User: The target is an HI0074 family nucleotidyltransferase substrate binding protein from Bacteroidota.

Target sequence: MVEDIRWEQRFMNFKKALARLQMVQASDLASLSDLEKEGLIQRFEYTYELSWKTLQDFLRYKGYTDFAGPNATLSLALQDGYITDADGWRKMKKSRELMSHTYDEGQADLIASDIIEIYTHLFTQLSIRLTKESDQKQLNLF

Starting antibody Fv, numbered sequentially along each chain: VH: QVQLVQSGAEVKKPGASVKVSCKAFGYTFTGYAMHWVRQAPGQGLEWVGWINPKKGKTRYAQKFQGRVTMTRDTSISTAYMELSRLRSDDTAVYYCARLIKSPLDDRDSWGQGTMVTVSS VL: DIQMTQSPSSVSASVGDRVTIACQASQYIFILLNWYQQRPGKAPQLLIYKANNLQSGVPSRFSGSGSGTDFTLTINSLQPEDFATYYCQQFSWLSMTFGGGTKLEIK

Backbone model:
Amino acid sequence: MVEDIRWEQRFMNFKKALARLQMVQASDLASLSDLEKEGLIQRFEYTYELSWKTLQDFLRYKGYTDFAGPNATLSLALQDGYITDADGWRKMKKSRELMSHTYDEGQADLIASDIIEIYTHLFTQLSIRLTKESDQKQLNLF
Amino acid sequence: QVQLVQSGAEVKKPGASVKVSCKAFGYTFTGYAMHWVRQAPGQGLEWVGWINPKKGKTRYAQKFQGRVTMTRDTSISTAYMELSRLRSDDTAVYYCARLIKSPLDDRDSWGQGTMVTVSS
Amino acid sequence: DIQMTQSPSSVSASVGDRVTIACQASQYIFILLNWYQQRPGKAPQLLIYKANNLQSGVPSRFSGSGSGTDFTLTINSLQPEDFATYYCQQFSWLSMTFGGGTKLEIK
Repeated sequence: MVEDIRWEQRFMNFKKALARLQMVQASDLASLSDLEKEGLIQRFEYTYELSWKTLQDFLRYKGYTDFAGPNATLSLALQDGYITDADGWRKMKKSRELMSHTYDEGQADLIASDIIEIYTHLFTQLSIRLTKESDQKQLNLF
Repeated sequence: QVQLVQSGAEVKKPGASVKVSCKAFGYTFTGYAMHWVRQAPGQGLEWVGWINPKKGKTRYAQKFQGRVTMTRDTSISTAYMELSRLRSDDTAVYYCARLIKSPLDDRDSWGQGTMVTVSS
Repeated sequence: DIQMTQSPSSVSASVGDRVTIACQASQYIFILLNWYQQRPGKAPQLLIYKANNLQSGVPSRFSGSGSGTDFTLTINSLQPEDFATYYCQQFSWLSMTFGGGTKLEIK
């Protein structure tokens, strides 16, 4: 069925976005230019949207029904252990929501710090978890 | 190896200012934030702030906002902390430090400390 | 503004004892917590970084645990050189905060 591979196609795009986010390496905030900070934030936004949409496709593939959108998707994924650290994902969602409004340099600095120090690690954990699910699917076909 | 060497002890009267220096050796001075941390006699550690040596950008703990100024001279790899309107409860040892936040950088580097005594 | 509450403020123990020191953040900080050891007359030294990672050269009798807001430093089988003051430290690229300290004294 073509729908069986939908989550894996989006997962590929999520992994590409995450790799681009991970390419931003800095020892502290002082080593980021304003342009690099803006780019980091934009890469985070794109990666975040792909993360919960990939999870939504994956959960639908696993047979979950009667849910839609980031809140329901992340709640189900946390409940069943596909992602962990509920407080971290909640903070990430809040950061994404703040980006929908005009924000000052202080908020941009906070978001950039949190992306590198927290959110990139949460995305990496999701990537590892879904890679195991993709590998398990391959083993079950043989 | 990494070494931070601070200026000597200071004795000041209330209302005066003090400027402590911290000269860095053994690493790229502009590549890392320089932190300042103080410790009053018999008391705990208190973060004062940091400076980005490359750009001169600073952040200060709320308690010190308006009284502290951090600067640097990149030509001599030296950071400075100036504290104004001194009071007796500013008596402390003041440390500069390059603090490690990554597994790849496996050691903090602290200066030897500068005692600042504020007395009438 | 993140506050770090450290307990106990002091503890008396004997060589060979196990000691546990607690640290609580006023808000979520993930695993962004360090532990420092300070001997009298010396600058602090990093002991544990990112909650549970031992600094190079730190004996395995030291361990850290926790995430979110609640963190613990454990010292198994105390040695004479372990009698010092211990500080937890929340850190970020923007700022940092130290706990009030725990003085570990020989009984």

All structures here, and all verdicts on whether binding rises, falls or holds, are computed rather than measured.

What happens with light Tyr28→Lys, Phe30→Leu and Trp93→His together?

Advisor: In CDR-L1, Tyr28 hydrogen-bonds to target Asp85, and Phe30 rests on target Ile118 and His121. In CDR-L3, Trp93 spans the target stretches around Leu29 and Ser113. Predicted binding is much weaker, and no reliable pose emerges. Shrinking three aromatic residues probably costs packing, though their effects cannot be separated.

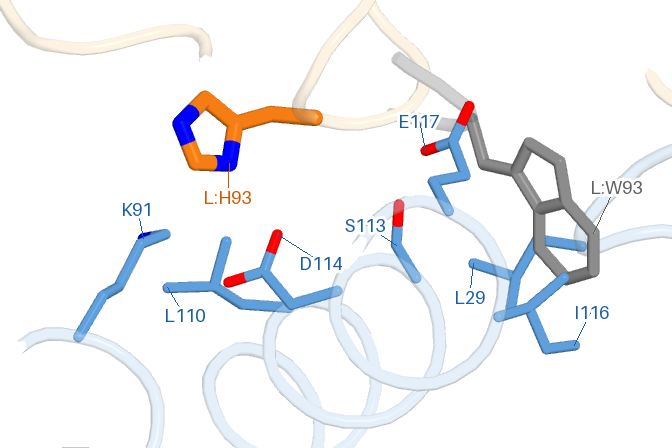
Light Trp93→His is overlaid on the parent's pose near target Leu29, Ser113 and Glu117, with the old side chain gray, the new one orange and target residues blue. In every panel, a dashed line is a polar contact in that particular model; the text counts only contacts that most of the models share.

User: What about light Phe30→Tyr alone?

Advisor: The parent's ring lies against target Ile118 and His121. Computed binding goes down. The new ring cannot be placed with confidence, but its added hydroxyl may fit poorly against this patch.

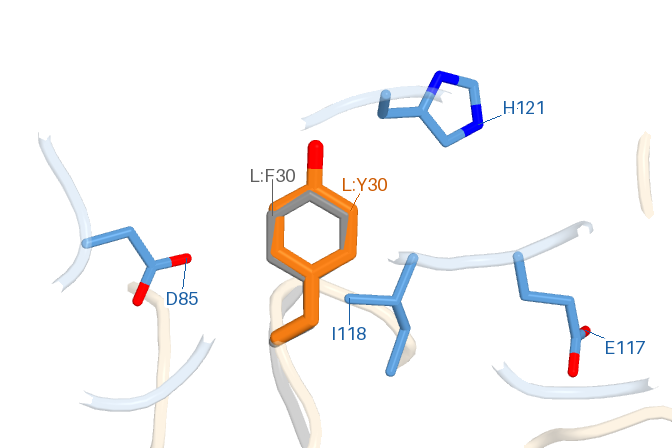
Light Phe30→Tyr is shown beside target Ile118 and His121.

User: And heavy Asn52→Trp with light Phe30→Ala and Leu32→Tyr?

Advisor: Heavy Asn52, in CDR-H2, touches target Ala30, while the two light residues together cover target Glu117, Ile118 and His121. The combination is expected to reduce affinity sharply. Its geometry is uncertain; removing one ring and adding others may spoil the fit.

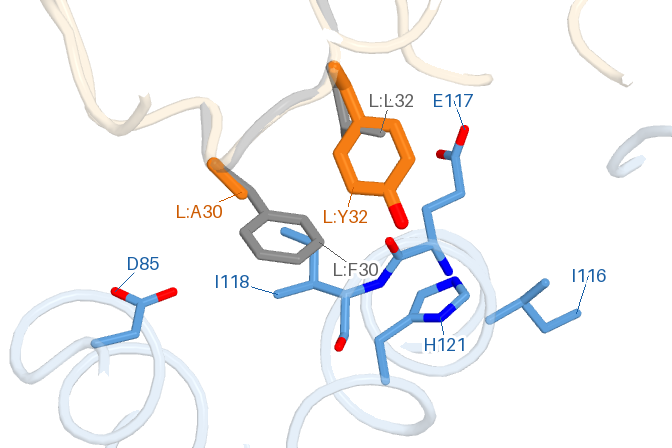
Light Leu32→Tyr and Phe30→Ala are overlaid on the parent's pose near target Glu117, Ile118 and His121.

User: How does light Tyr28→Thr fare?

Advisor: Besides bonding to target Asp85, the tyrosine lies along target Asp87, Gly88 and Lys91. Replacing it is predicted to be very damaging. No dependable pose results, but threonine is probably too short to supply the same bond and packing.

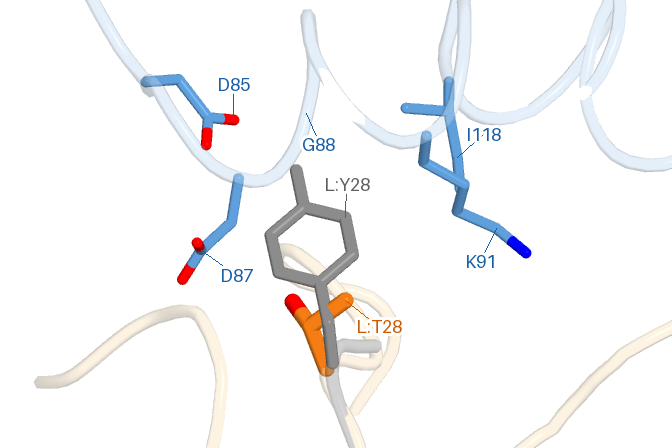
Light Tyr28→Thr is overlaid on the parent's pose near target Asp85, Gly88 and Lys91.

User: What comes of heavy Tyr32→Glu with light Phe30→Tyr and Ser92→Ile?

Advisor: Heavy Tyr32 grazes target Asp28, light Ser92 brushes target Ser113 and Glu117, and light Phe30 covers target Ile118 and His121. Computed binding falls steeply, leaving the contacts unresolved. The loss exceeds that of light Phe30→Tyr alone, perhaps partly because the new glutamate repels target Asp28.

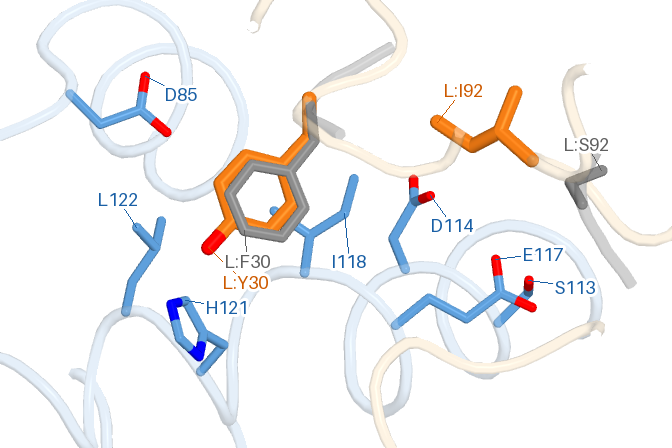
Light Phe30→Tyr and Ser92→Ile appear with target Ser113, Glu117, Ile118 and His121.

User: Suppose light Phe30→Tyr comes with light Phe91→Asn and heavy Ile100→Val?

Advisor: Light Phe30 meets the same patch, light Phe91 only skims target Glu117, and heavy Ile100 in CDR-H3 has no lasting target contact. Predicted binding is far weaker, with no settled pose. The two extra mutations may disturb hydrophobic packing that supports the loops.

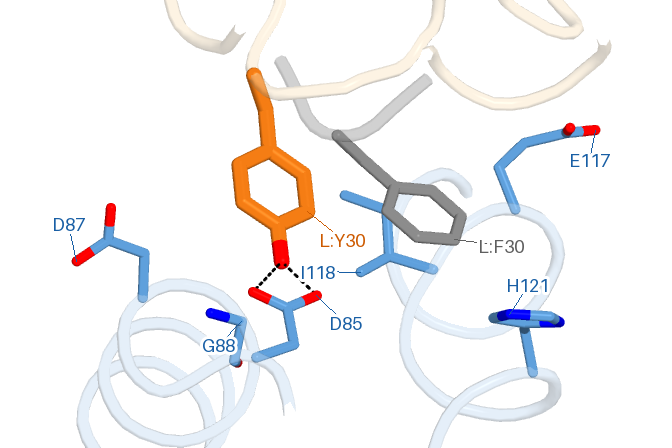
Light Phe30→Tyr is drawn near target Asp85, Ile118 and His121.

User: What does light Phe91→Ala do by itself?

Advisor: This CDR-L3 ring has only marginal contact with target Glu117. Removing it is expected to reduce affinity. The pose is uncertain and direct contacts do not explain the loss, so the ring may help shape its loop.

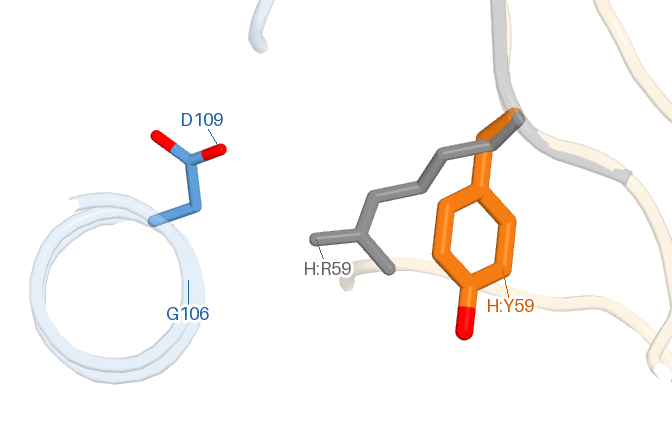
Light Phe91→Ala is shown with target Glu117.

User: And heavy Arg59→Tyr?

Advisor: This CDR-H2 arginine forms a salt bridge with target Asp109. Computed binding drops a long way. The tyrosine has no reliable placement, but losing the charge pair is a likely cause.

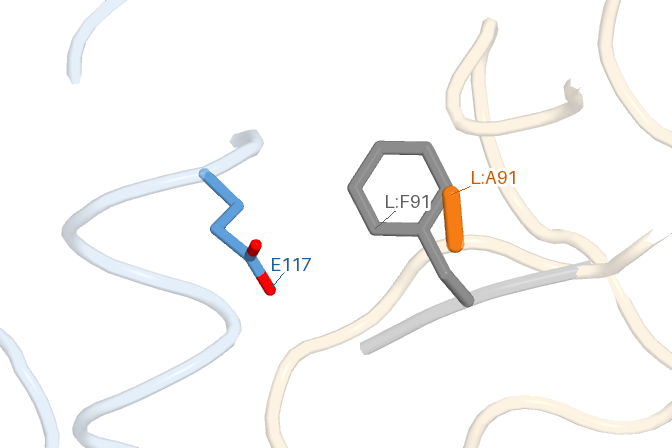
Heavy Arg59→Tyr is overlaid on the parent's pose near target Gly106 and Asp109.

User: How about light Trp93→Pro?

Advisor: The tryptophan contacts target Ala26 through Leu29, plus target Leu32, Ser113, Ile116 and Glu117, and its backbone hydrogen-bonds to that glutamate. The mutation is predicted to be severely damaging. No clear pose remains. Proline lacks both the broad ring and a backbone NH, and it may also bend the loop.

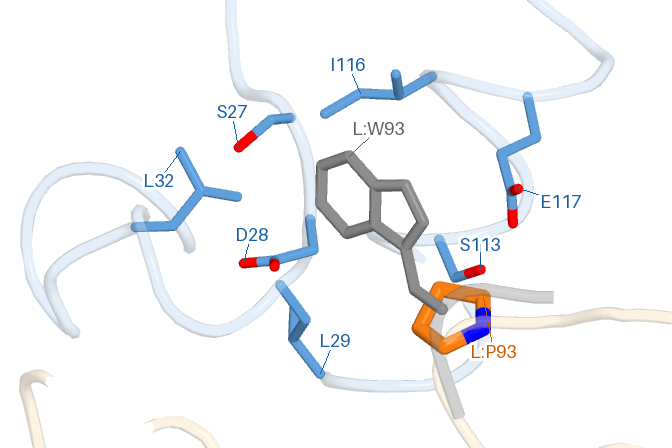
Light Trp93→Pro is overlaid on the parent's pose near target Leu29, Ser113 and Glu117.

User: What happens with heavy Asn52→Tyr?

Advisor: The asparagine sits against target Ala30. Predicted binding is stronger, and this variant becomes the parent. Tyrosine reaches both Ala30 and Ser31 of the target, although light Trp93 loses touch with target Ser27. The ring probably helps by covering more of these small helical residues.

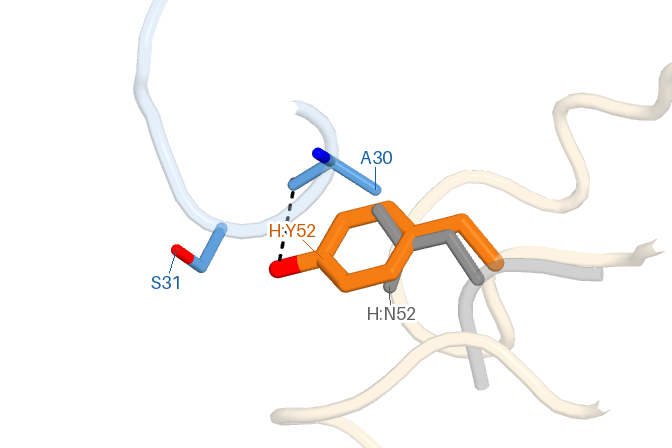
Heavy Asn52→Tyr is shown beside target Ala30 and Ser31.

User: What does light Leu32→Lys do on this parent?

Advisor: The CDR-L1 leucine leans on target Glu117 and Ile118. Computed binding goes down sharply, and the new contacts cannot be assigned. Despite the nearby acid, this spot may prefer a compact nonpolar side chain.

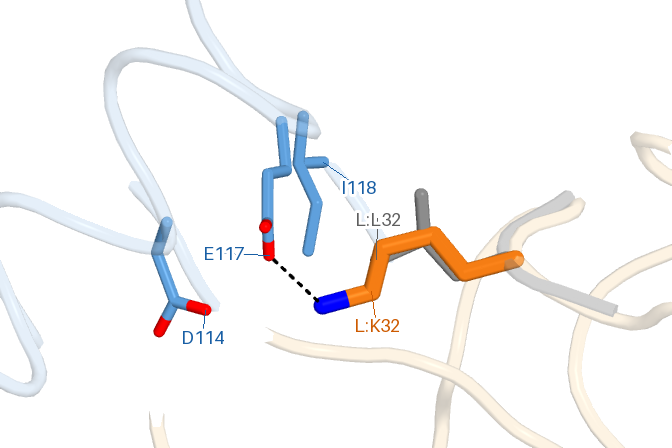
Light Leu32→Lys appears with target Asp114, Glu117 and Ile118.

User: And a trial of heavy Tyr32→Lys and Tyr52→Thr with light Tyr28→Gln?

Advisor: Heavy Tyr32 grazes target Asp28, and heavy Tyr52 covers target Ala30 and Ser31. Light Tyr28 bonds to target Asp85 and contacts its surroundings, including target Ile118. The set is expected to reduce affinity greatly. There is no trustworthy pose, but earlier single mutations suggest that heavy Tyr52 and light Tyr28 are both costly to lose.

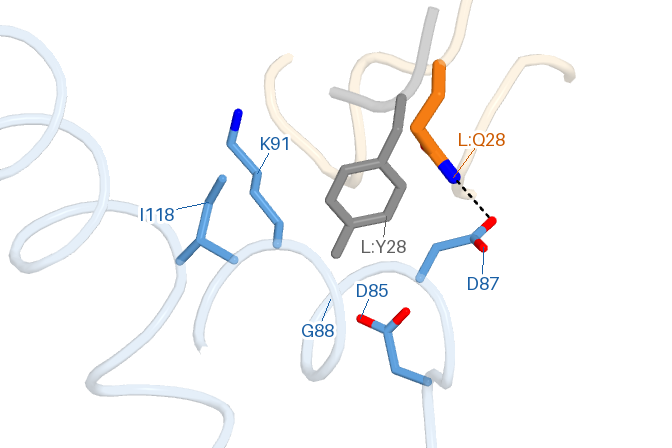
Light Tyr28→Gln is drawn with target Asp85, Gly88, Lys91 and Ile118.

User: What about heavy Ala33→Tyr and Asp105→Arg with light Leu94→Ile?

Advisor: Heavy Ala33, in CDR-H1, bonds through its backbone to target Asp28, and heavy Asp105 has no steady partner on the target. Light Leu94 touches target Leu29, Asp109, Leu110 and Ser113. The trio is predicted to be advantageous, and all three carry forward.

Heavy Tyr33 lies against target Ala30 and hydrogen-bonds to its backbone, replacing the earlier bond. Light Ile94 keeps the leucine's contacts except target Leu29, heavy Arg105 makes no stable contact, and light Trp93 loses target Ile116. The tyrosine is a plausible contributor, but no trial isolates it.

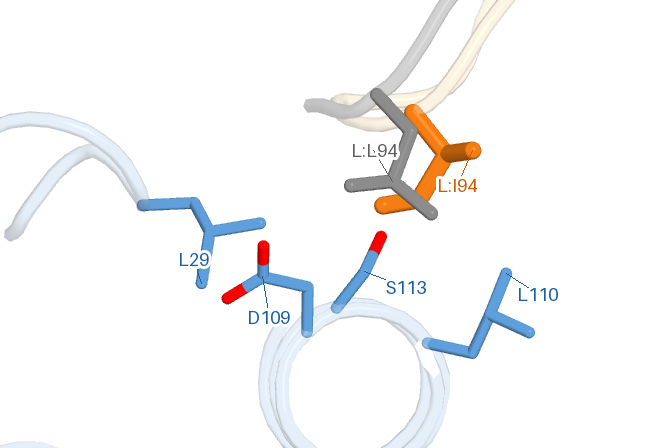
Light Leu94→Ile is shown among target Leu29, Asp109, Leu110 and Ser113.

User: How does light Leu32→Lys fare in this background?

Advisor: Here the leucine touches only target Glu117. Predicted binding is weaker. Lysine keeps that contact and adds a salt bridge to the glutamate, which may not repay the cost of stripping water from the charges.

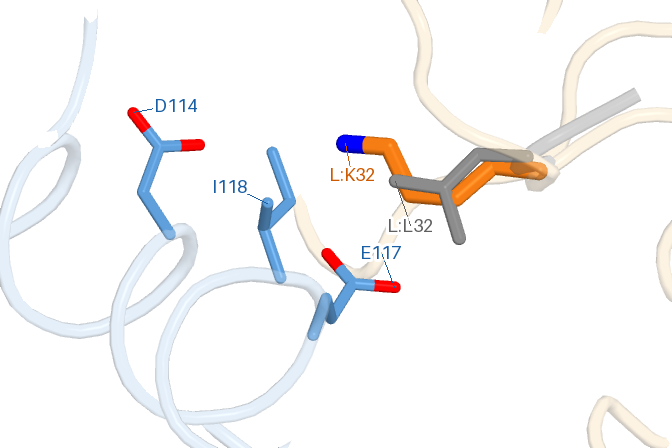
Light Leu32→Lys is drawn near target Asp114, Glu117 and Ile118.

User: What if light Leu32→Lys comes with light Phe30→Tyr and Gln55→His?

Advisor: Light Leu32 meets target Glu117, light Phe30 meets target Ile118 and His121, and light Gln55 in CDR-L2 has no persistent contact. Computed binding falls heavily, without a dependable pose. Two of these mutations are unfavorable alone, so their penalties may add up.

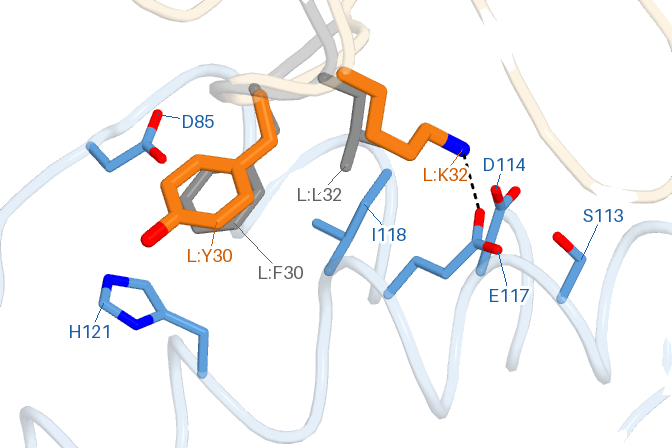
Light Phe30→Tyr and Leu32→Lys appear beside target Glu117, Ile118 and His121.

User: And light Phe30→Arg, Gln55→His and Ser92→Arg?

Advisor: Light Phe30 rests on target Ile118 and His121, light Gln55 has no regular contact, and light Ser92 brushes target Ser113 and Glu117. This set is expected to enhance affinity, giving a new parent.

Light Arg30 lies against target His121 and hydrogen-bonds both to it and to the backbone of target Glu117. Light Arg92 forms a salt bridge with target Asp114, though it also nears the positive target Lys91. Light His55 stays unengaged. Elsewhere, heavy Tyr33 gains target Ser27, heavy Lys101 gains target Ala26, light Trp93 trades packing against target Glu117 for Ala30, and light Tyr28 loses target Lys91. The flexible arginines may reach polar partners that a rigid ring or short serine cannot, but the credit belongs to the set.

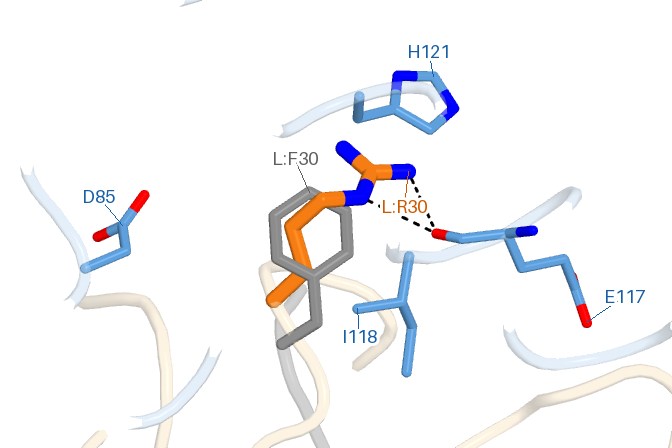
Light Phe30→Arg is shown with target Glu117, Ile118 and His121.

User: What does light Leu32→Lys do alongside those arginines?

Advisor: The leucine still rests on target Glu117. The mutation is predicted to be highly damaging. Lysine touches the glutamate without a salt bridge, while heavy Tyr33 loses packing with target Ser27 and light Trp93 with target Ala30. Crowded positive charges may shift the interface.

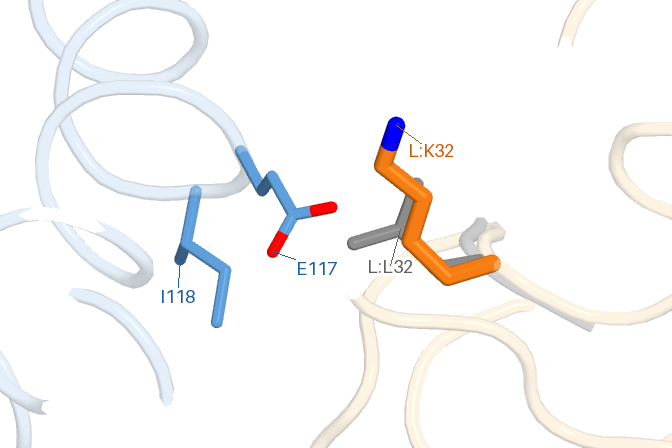
Light Leu32→Lys is shown beside target Glu117 and Ile118.

User: Which design is best overall, and what does this target want?

Advisor: The best carries heavy Ala33→Tyr, Asn52→Tyr and Asp105→Arg with light Phe30→Arg, Gln55→His, Ser92→Arg and Leu94→Ile. Its predicted binding is far stronger than the starting design's, and its interface is modelled with confidence.

Final sequence: VH: QVQLVQSGAEVKKPGASVKVSCKAFGYTFTGYYMHWVRQAPGQGLEWVGWIYPKKGKTRYAQKFQGRVTMTRDTSISTAYMELSRLRSDDTAVYYCARLIKSPLRDRDSWGQGTMVTVSS VL: DIQMTQSPSSVSASVGDRVTIACQASQYIRILLNWYQQRPGKAPQLLIYKANNLHSGVPSRFSGSGSGTDFTLTINSLQPEDFATYYCQQFRWISMTFGGGTKLEIK

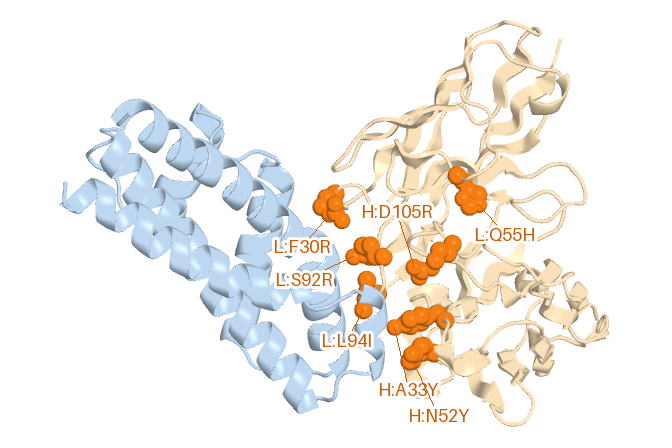
The final complex shows the target in pale blue and the binder in pale orange, with mutated side chains as orange spheres.

The predictions favor tyrosines at heavy 33 and 52 against the target helix around Ala30, light Tyr28 bonded to target Asp85, and the broad light Trp93 spanning target Leu29 and Ser113. Aliphatic side chains suit light 32 and 94.

They also favor long basic residues at particular sites: heavy Lys57 by target Glu105 and Asp109, heavy Lys101 by target Glu117, and light Arg30 and Arg92, tested only together, by target His121 and Asp114 respectively. Heavy Arg59 and light Phe91 look worth keeping, although neither is a main contact in the final model.

They disfavor shrinking light Tyr28, proline at light 93, tyrosine at light 30, and lysine at light 32, which lowers computed binding in every background tried, even when it forms a salt bridge.